# Designing a minibinder against the strands of Hcp

A tryptophan, with another just two residues along the same strand, is the landmark of this site on Hcp, the type VI secretion system tube protein of Pseudomonadota. What should a 90-residue minibinder set against such a surface? Every structure and outcome here comes from computation, and no affinity has been measured.

The target: MAVDIHLKIQSIPGESQNEGHKEEMEILAWSWGLTQSGTMHSGTGGGAGKVGIQDISFTKYTDNASPLLVLCACKGEHLPEVILSVRKAAGTSPIDYYTITLKDVLVSSYSTGGSGGEDRFTENFSLNFASFHIQYKIQDAAGNAKAGTEAKWNIPANKSV

The starting binder: DRREELAREIARFFERMRPKYGDGPSQFQIGLAPEGPPSPISVARERVADFQRDFDAFFERLRRDPRFRGIPSLIRSIQEAARATLAQLQ

Predicted complex (target, then binder):
């Protein structure tokens, strides 16, 4: 099953023509990690650790959004909201079945590297953020998308929101 | 077409590694079009460096694969982004 990945930043339009995601950035790959430092047992009782949440990294082809991403990184520009959408090309109507919404975002890195003989250059960038909201949707028996599971987290407060 | 094959090879790699690393507090995931939903892997903190070595060896094989001869920049970019994430988990 094929999927499309889009990243929406209001101030940084991309080149997508996809219905529902027009002028969003088309994303080839993204990577993300987190770790929990706590322990369930200690000599005085259980303790909760602090979750380490990494920036999310993205890979895309160079396009119209690229100079704006570079400028945003140089300025340390605050981005109120960024939305990553993963979309199934399912049946009669595609669905955005996996969404990550980031709040209070900075472009934390940008790098590019092309080599001779390639049609399109690729680039990486990463985003730092204050909070995230992950949503997963499921399909019902009629093929309609409905709410599945979700997670929200506020990183400076180290708590769910 | 080459992106689709690359995405499938990466997904197969994660399926192969999952039993080897399958438990731990560090989670790492890659989403790659046009493949399906993200497939995070859980790794013990002390084993993240081992996973990174397996990941790098896998990408070395991808760079030698004739199917992907036309997209070396994409393969490098994906690997570099993932390595940065994995380094932060250590």
């Amino acid at each position: 099953m094929a999927v499309d990945i889009h990243l929406k930043i209001q101030s940084i339009p991309g080149e997508s023509q996809n219905e529902g995601h027009k002028e969003e950035m088309e994303i080839l790959a993204w990577s993300w990690g987190l770790t929990q430092s706590g322990t369930m047992h200690s000599g005085t009782g259980g303790g909760a650790g602090k979750v380490g949440i990494q920036d999310i990294s993205f890979t895309k082809y160079t396009d119209n959004a690229s100079p704006l991403l570079v400028l945003c990184a140089c300025k340390g520009e605050h981005l109120p909201e960024v939305i990553l959408s993963v979309r199934k090309a399912a049946g009669t109507s595609p669905i955005d079945y996996y969404t990550i919404t980031l709040k209070d975002v900075l472009v934390s890195s940008y790098s590019t590297g092309g080599s001779g003989g390639e049609d399109r250059f690729t680039e990486n960038f990463s985003l730092n953020f204050a909070s995230f909201h992950i949503q997963y949707k499921i399909q019902d028996a009629a093929g309609n998308a409905k709410a599945g599971t979700e997670a929200k987290w506020n990183i400076p407060a180290n708590k769910s929101v | 077409d080459r992106r689709e094959e690359l995405a499938r090879e990466i997904a197969r790699f994660f399926e192969r590694m999952r039993p080897k690393y399958g438990d731990g507090p560090s989670q790492f995931q890659i989403g790659l079009a046009p493949e399906g939903p993200p497939s995070p892997i859980s790794v013990a903190r002390e084993r993240v460096a081992d996973f990174q070595r397996d990941f790098d060896a896998f990408f070395e094989r991808l760079r030698r694969d004739p199917r992907f001869r036309g997209i070396p920049s994409l393969i490098r970019s994906i690997q570099e982004a993932a390595r940065a994430t994995l380094a932060q988990l250590q």

The binder pairs its first strand with the Hcp strand carrying W30 and W32, and lays helix 3 across the neighbouring sheet. Each trial mutates the parent, the best design so far, and is compared with it.

## The paired strand, its loop and helix 3

What happens with S26T in the strand, together with L74N and L89W in helix 3? The result is a poorer predicted binder, and the parent stays. T26 keeps the hydrogen bond to Hcp's T35 and adds packing there. However, N74 trades nonpolar contact with the target's L28 and T122 for a hydrogen bond to Y61, while W89 keeps Q54 but leaves G33 and L34. Lost packing may be the cost, though no single mutation can be blamed.

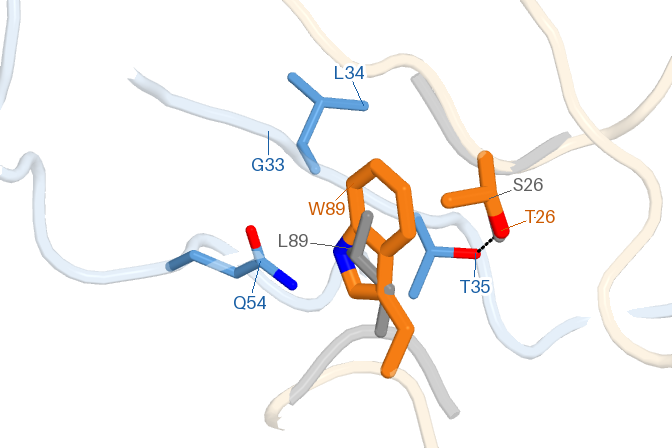
L89W and S26T beside target G33, L34, T35 and Q54, with old side chains gray, new ones orange and target residues blue. The close-ups each come from a single predicted structure, whose polar contacts are dashed; the description keeps to bonds found in a majority of the models.

What about A81M, midway along helix 3? It is predicted to improve binding and is carried forward. Alanine only grazes the sheet, whereas methionine lies against Hcp's A29, W30, S31, S57, F58 and T59. Its long, flexible side chain probably fills space that alanine leaves empty. Binder Q88 also gains a hydrogen bond to the target's D55 backbone.

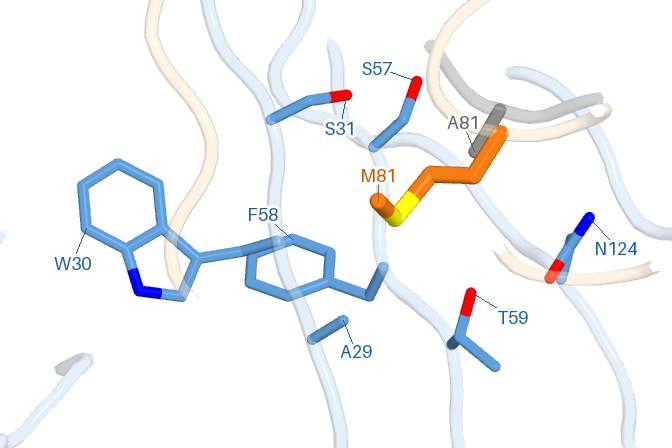
A81M with target A29, W30, S31, S57, F58 and T59.

How do I30A in the strand and P34L and E35Y in the following loop fare? The modelled interface deteriorates, so none is kept. Y35 gains packing on Hcp's V3, but A30 no longer reaches its S31, and the new leucine loses proline's contact with A2 and the backbone hydrogen bond to V3. The loop seems less well anchored, although the mutations' effects cannot be separated.

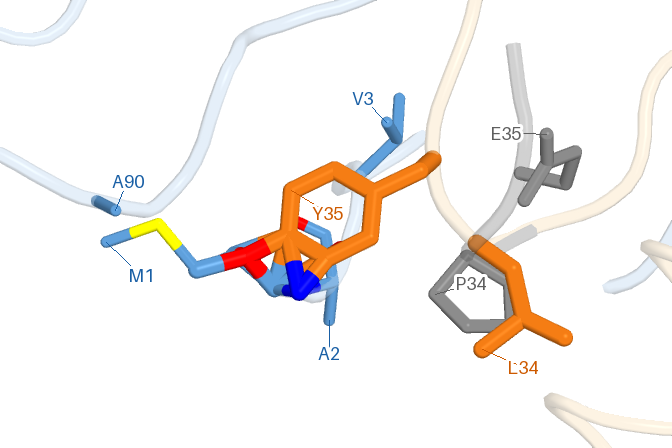
P34L and E35Y with target M1, A2 and V3.

What does T85F do, one helical turn beyond M81? Predicted affinity is much lower, and threonine stays. T85 hydrogen-bonds to Hcp's S31 and rests against W32. Phenylalanine keeps W32 and reaches G33 and Q54, but has no hydroxyl for that bond. The ring may also be too bulky where the helix lies close to the sheet.

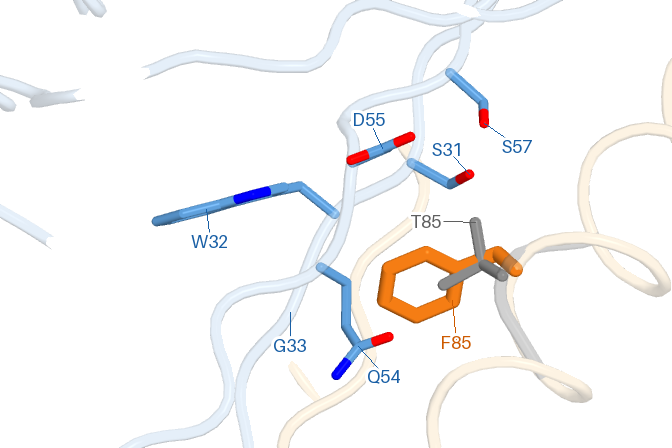
T85F with target S31, W32, G33 and Q54.

And S77A, which removes another hydroxyl from helix 3? Predicted binding is essentially unchanged, and the parent stands. The hydrogen bond to Hcp's T122 disappears, while a backbone-mediated one to N124 remains. This hydroxyl appears to contribute little, perhaps because water would satisfy it about as well.

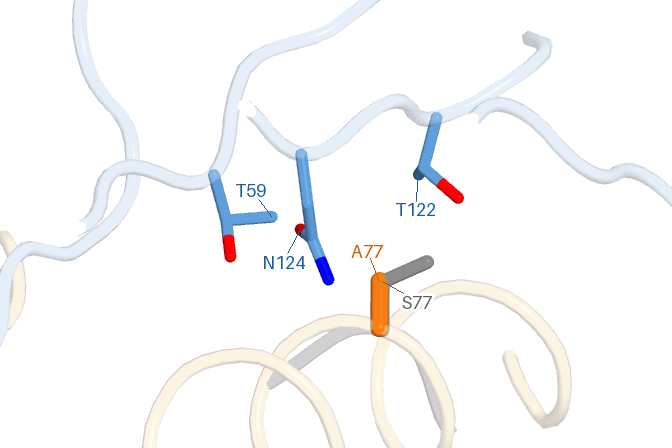
S77A with target T59, T122 and N124.

What if S77I is combined with Q29D and G31L in the strand? The design is predicted to bind far more weakly and is dropped. I77 packs against Hcp's T122, E123 and N124, and L31 against W30. D29, however, loses both its packing on W30 and its backbone hydrogen bond to W32, and binder P34 lets go of the target's V3. Disrupted strand pairing is a plausible cause, but the added bulk could also matter.

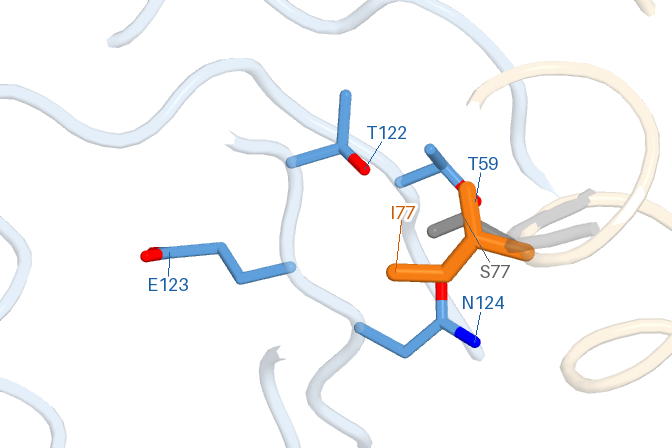
S77I with target T59, T122, E123 and N124.

How does Q29L in the strand fare alongside M81V and Q88D in helix 3? Together they are predicted to impair binding and are set aside. L29 preserves the contacts with Hcp's W30 and W32. The shorter V81 touches S57, F58 and N124 but gives up A29, W30, S31 and T59, and D88 moves its hydrogen bond from the target's D55 to Q54. Lost reach at position 81 is a likely contributor, though it is not isolated here.

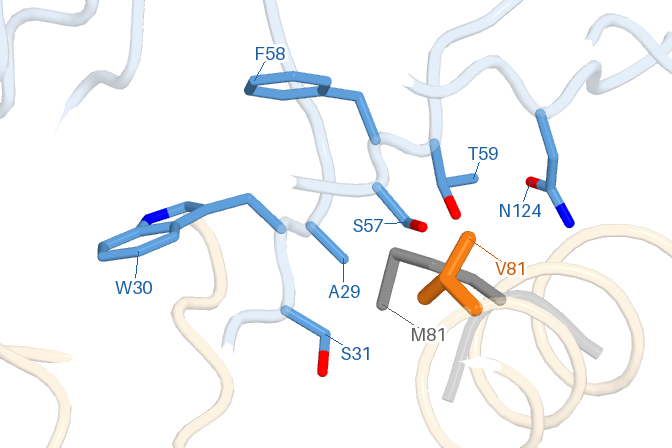
M81V with target A29, W30, S31, S57, F58, T59 and N124.

## Helix 3 and the flanking loops

What follows from L74Y, near the start of helix 3? The modelled interface is about as good as before, so leucine stays. Tyrosine keeps contact with Hcp's L28 but not T122. The position seems to accommodate a ring without profiting from it.

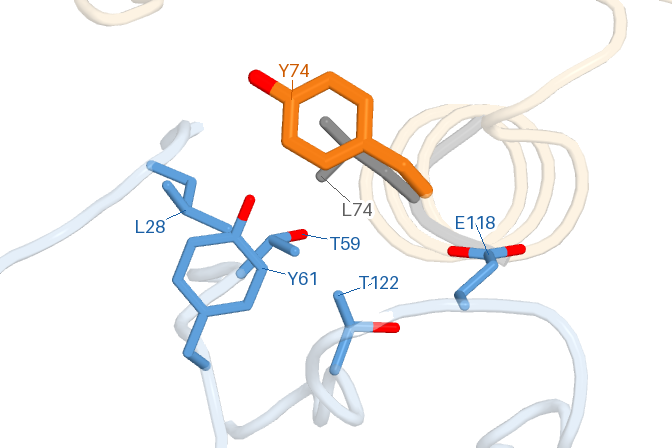
L74Y with target L28, T59, Y61 and T122.

Does P25H, in the loop before the strand, make a difference? Predicted affinity holds steady, and the parent is retained. Both residues hydrogen-bond to Hcp's Q36 backbone to backbone, which probably explains why the side chain matters little.

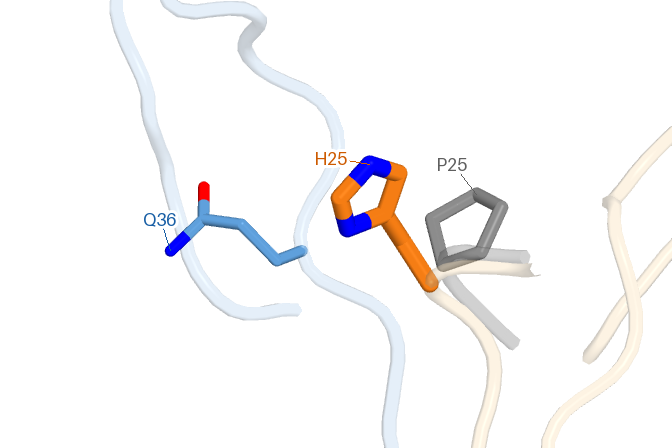
P25H with target Q36.

What about reversing a charge on helix 3 with E80K? Predicted binding hardly moves, and the mutation is not kept. Glutamate only brushes Hcp's N124, while lysine hydrogen-bonds to S111. A bond from such a flexible, probably solvent-exposed side chain may be worth little.

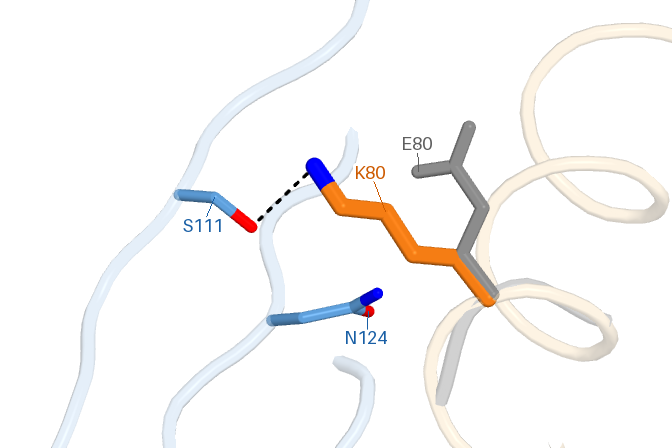
E80K with target S111 and N124.

Now M81Y: what does an aromatic ring do here? It gives a much poorer predicted binder, and methionine remains. Tyrosine points elsewhere, lying against Hcp's S57, N124 and F125 and hydrogen-bonding to S109. It abandons A29, W30, S31, F58 and T59, suggesting that the rigid ring cannot fit where methionine lies.

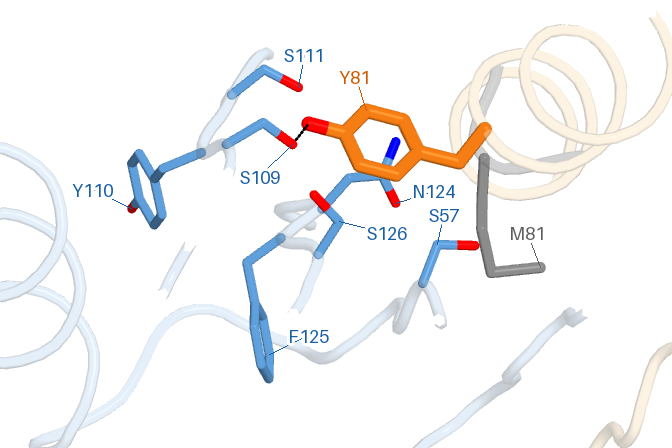
M81Y with target S57, S109, N124 and F125.

And M81L? This design is predicted to bind more weakly, so the parent stays. Leucine keeps most of methionine's partners but misses Hcp's T59, which binder I78 also loses. Taken with the other variants here, this suggests a need for a long, unbranched shape as well as nonpolar character.

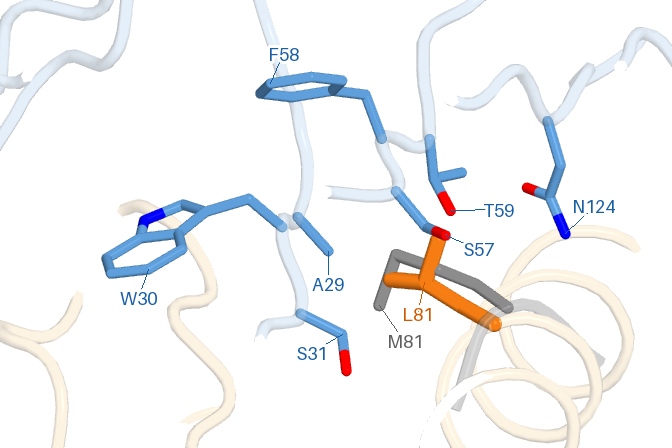
M81L with target A29, W30, S31, S57, F58 and T59.

How does I71L, in the loop before helix 3, compare? Predicted binding is much the same, and isoleucine stays. Either side chain only skims Hcp's E118, so there is probably little to gain or lose.

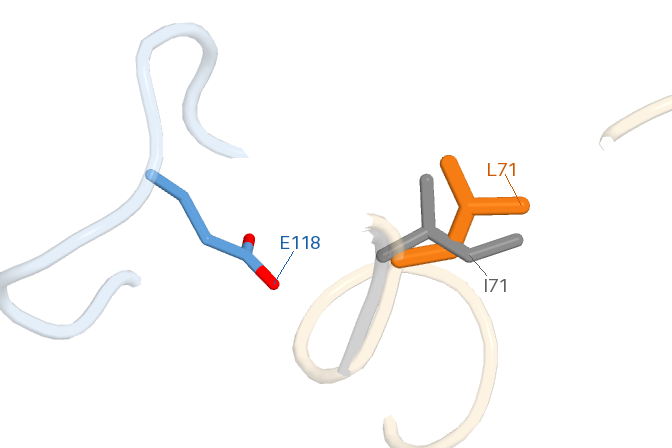
I71L with target E118.

## The strand and loop around the target's W30

What comes of Q29L in the strand with P34G and P37M in the loop? The modelled interface improves, and all three pass into the new parent. Proline 37 scarcely reaches Hcp's Y97, whereas methionine packs against Y97, Y98 and Y136. G34 loses contact with the target's A2 but keeps the backbone bond to V3. L29 keeps the backbone bond to W32, though it loses packing on W30 in this model.

Methionine suits aromatic surfaces, and removing prolines may let the loop settle against them, but the credit belongs to the group. Q29L has now appeared on both sides of the outcome, so its own value is uncertain.

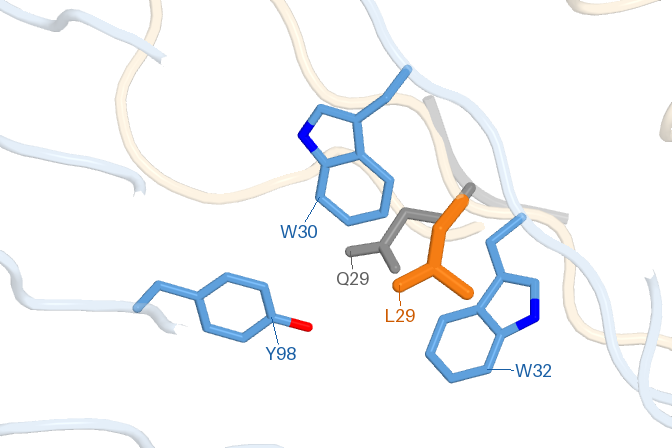
Q29L with target W30, W32 and Y98.

What does G36E do in the same loop? Predicted affinity is higher, and the mutation joins the parent. Glycine's backbone hydrogen bond to Hcp's Y97 gives way to a salt bridge between glutamate and the target's K88. Binder M37 also gains contact with W30, as P38 withdraws from W30 and Y98. The charge pair is the likeliest reason, perhaps helped by this repacking.

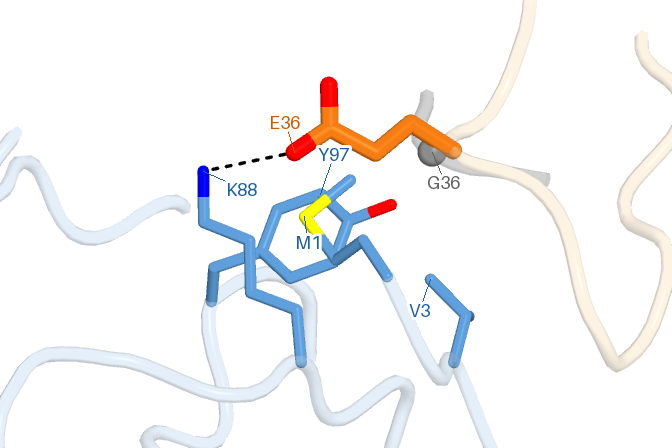
G36E with target V3, K88 and Y97.

## Leucines along helix 3

What about L74I? The modelled interface neither gains nor loses appreciably, and the parent stands. Isoleucine touches Hcp's Y61 instead of L28 and T122, apparently exchanging one modest patch of packing for another.

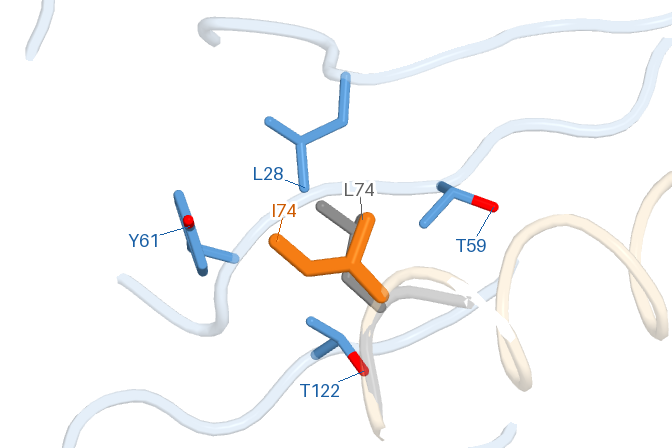
L74I with target L28, Y61 and T122.

And L89I, at the far end of the helix? Predicted affinity stays about level, so leucine is retained. Isoleucine keeps Hcp's G33 but loses L34 and Q54, which suggests that those contacts carry little weight.

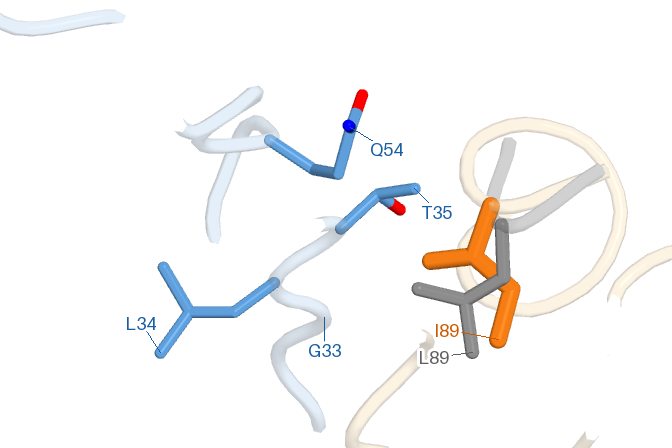
L89I with target G33, L34 and Q54.

## The whole complex

The best design carries Q29L, P34G, G36E, P37M and A81M, and is a far better predicted binder than the start. Its interface is modelled with confidence, with L29 resting on both of Hcp's landmark tryptophans, although binder R3 lies near the like-charged target R120.

Its sequence: DRREELAREIARFFERMRPKYGDGPSQFLIGLAGEEMPSPISVARERVADFQRDFDAFFERLRRDPRFRGIPSLIRSIQEMARATLAQLQ

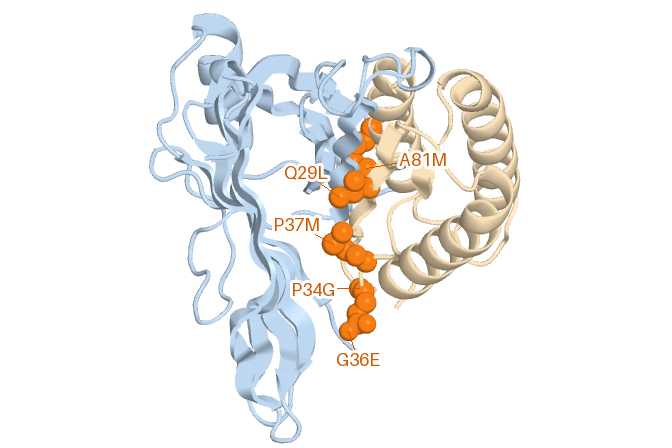
The final complex, with the target pale blue, the binder pale orange and side chains that differ from the start as orange spheres.

## What Hcp wants from a binder

The predictions favor an intact run of backbone hydrogen bonds from binder positions 25 to 34, pairing with Hcp's L28 to Q36 and with V3. On helix 3, they favor methionine at 81, spanning the target's A29 to S31 and S57 to T59, and threonine at 85, bonded to S31. In the loop, they favor glutamate at 36 facing the target's K88. Methionine at 37 against Hcp's W30 and Y98 also looks useful, though it arrives only together with L29 and G34.

Binder positions 25, 71, 74, 77, 80 and 89 tolerate the single substitutions tried, without predicted gain. The models argue against tyrosine or leucine at 81 and phenylalanine at 85. Less certainly, because other mutations accompany them, they also disfavor valine at 81 and changes that break the backbone bonds at 29 or 34.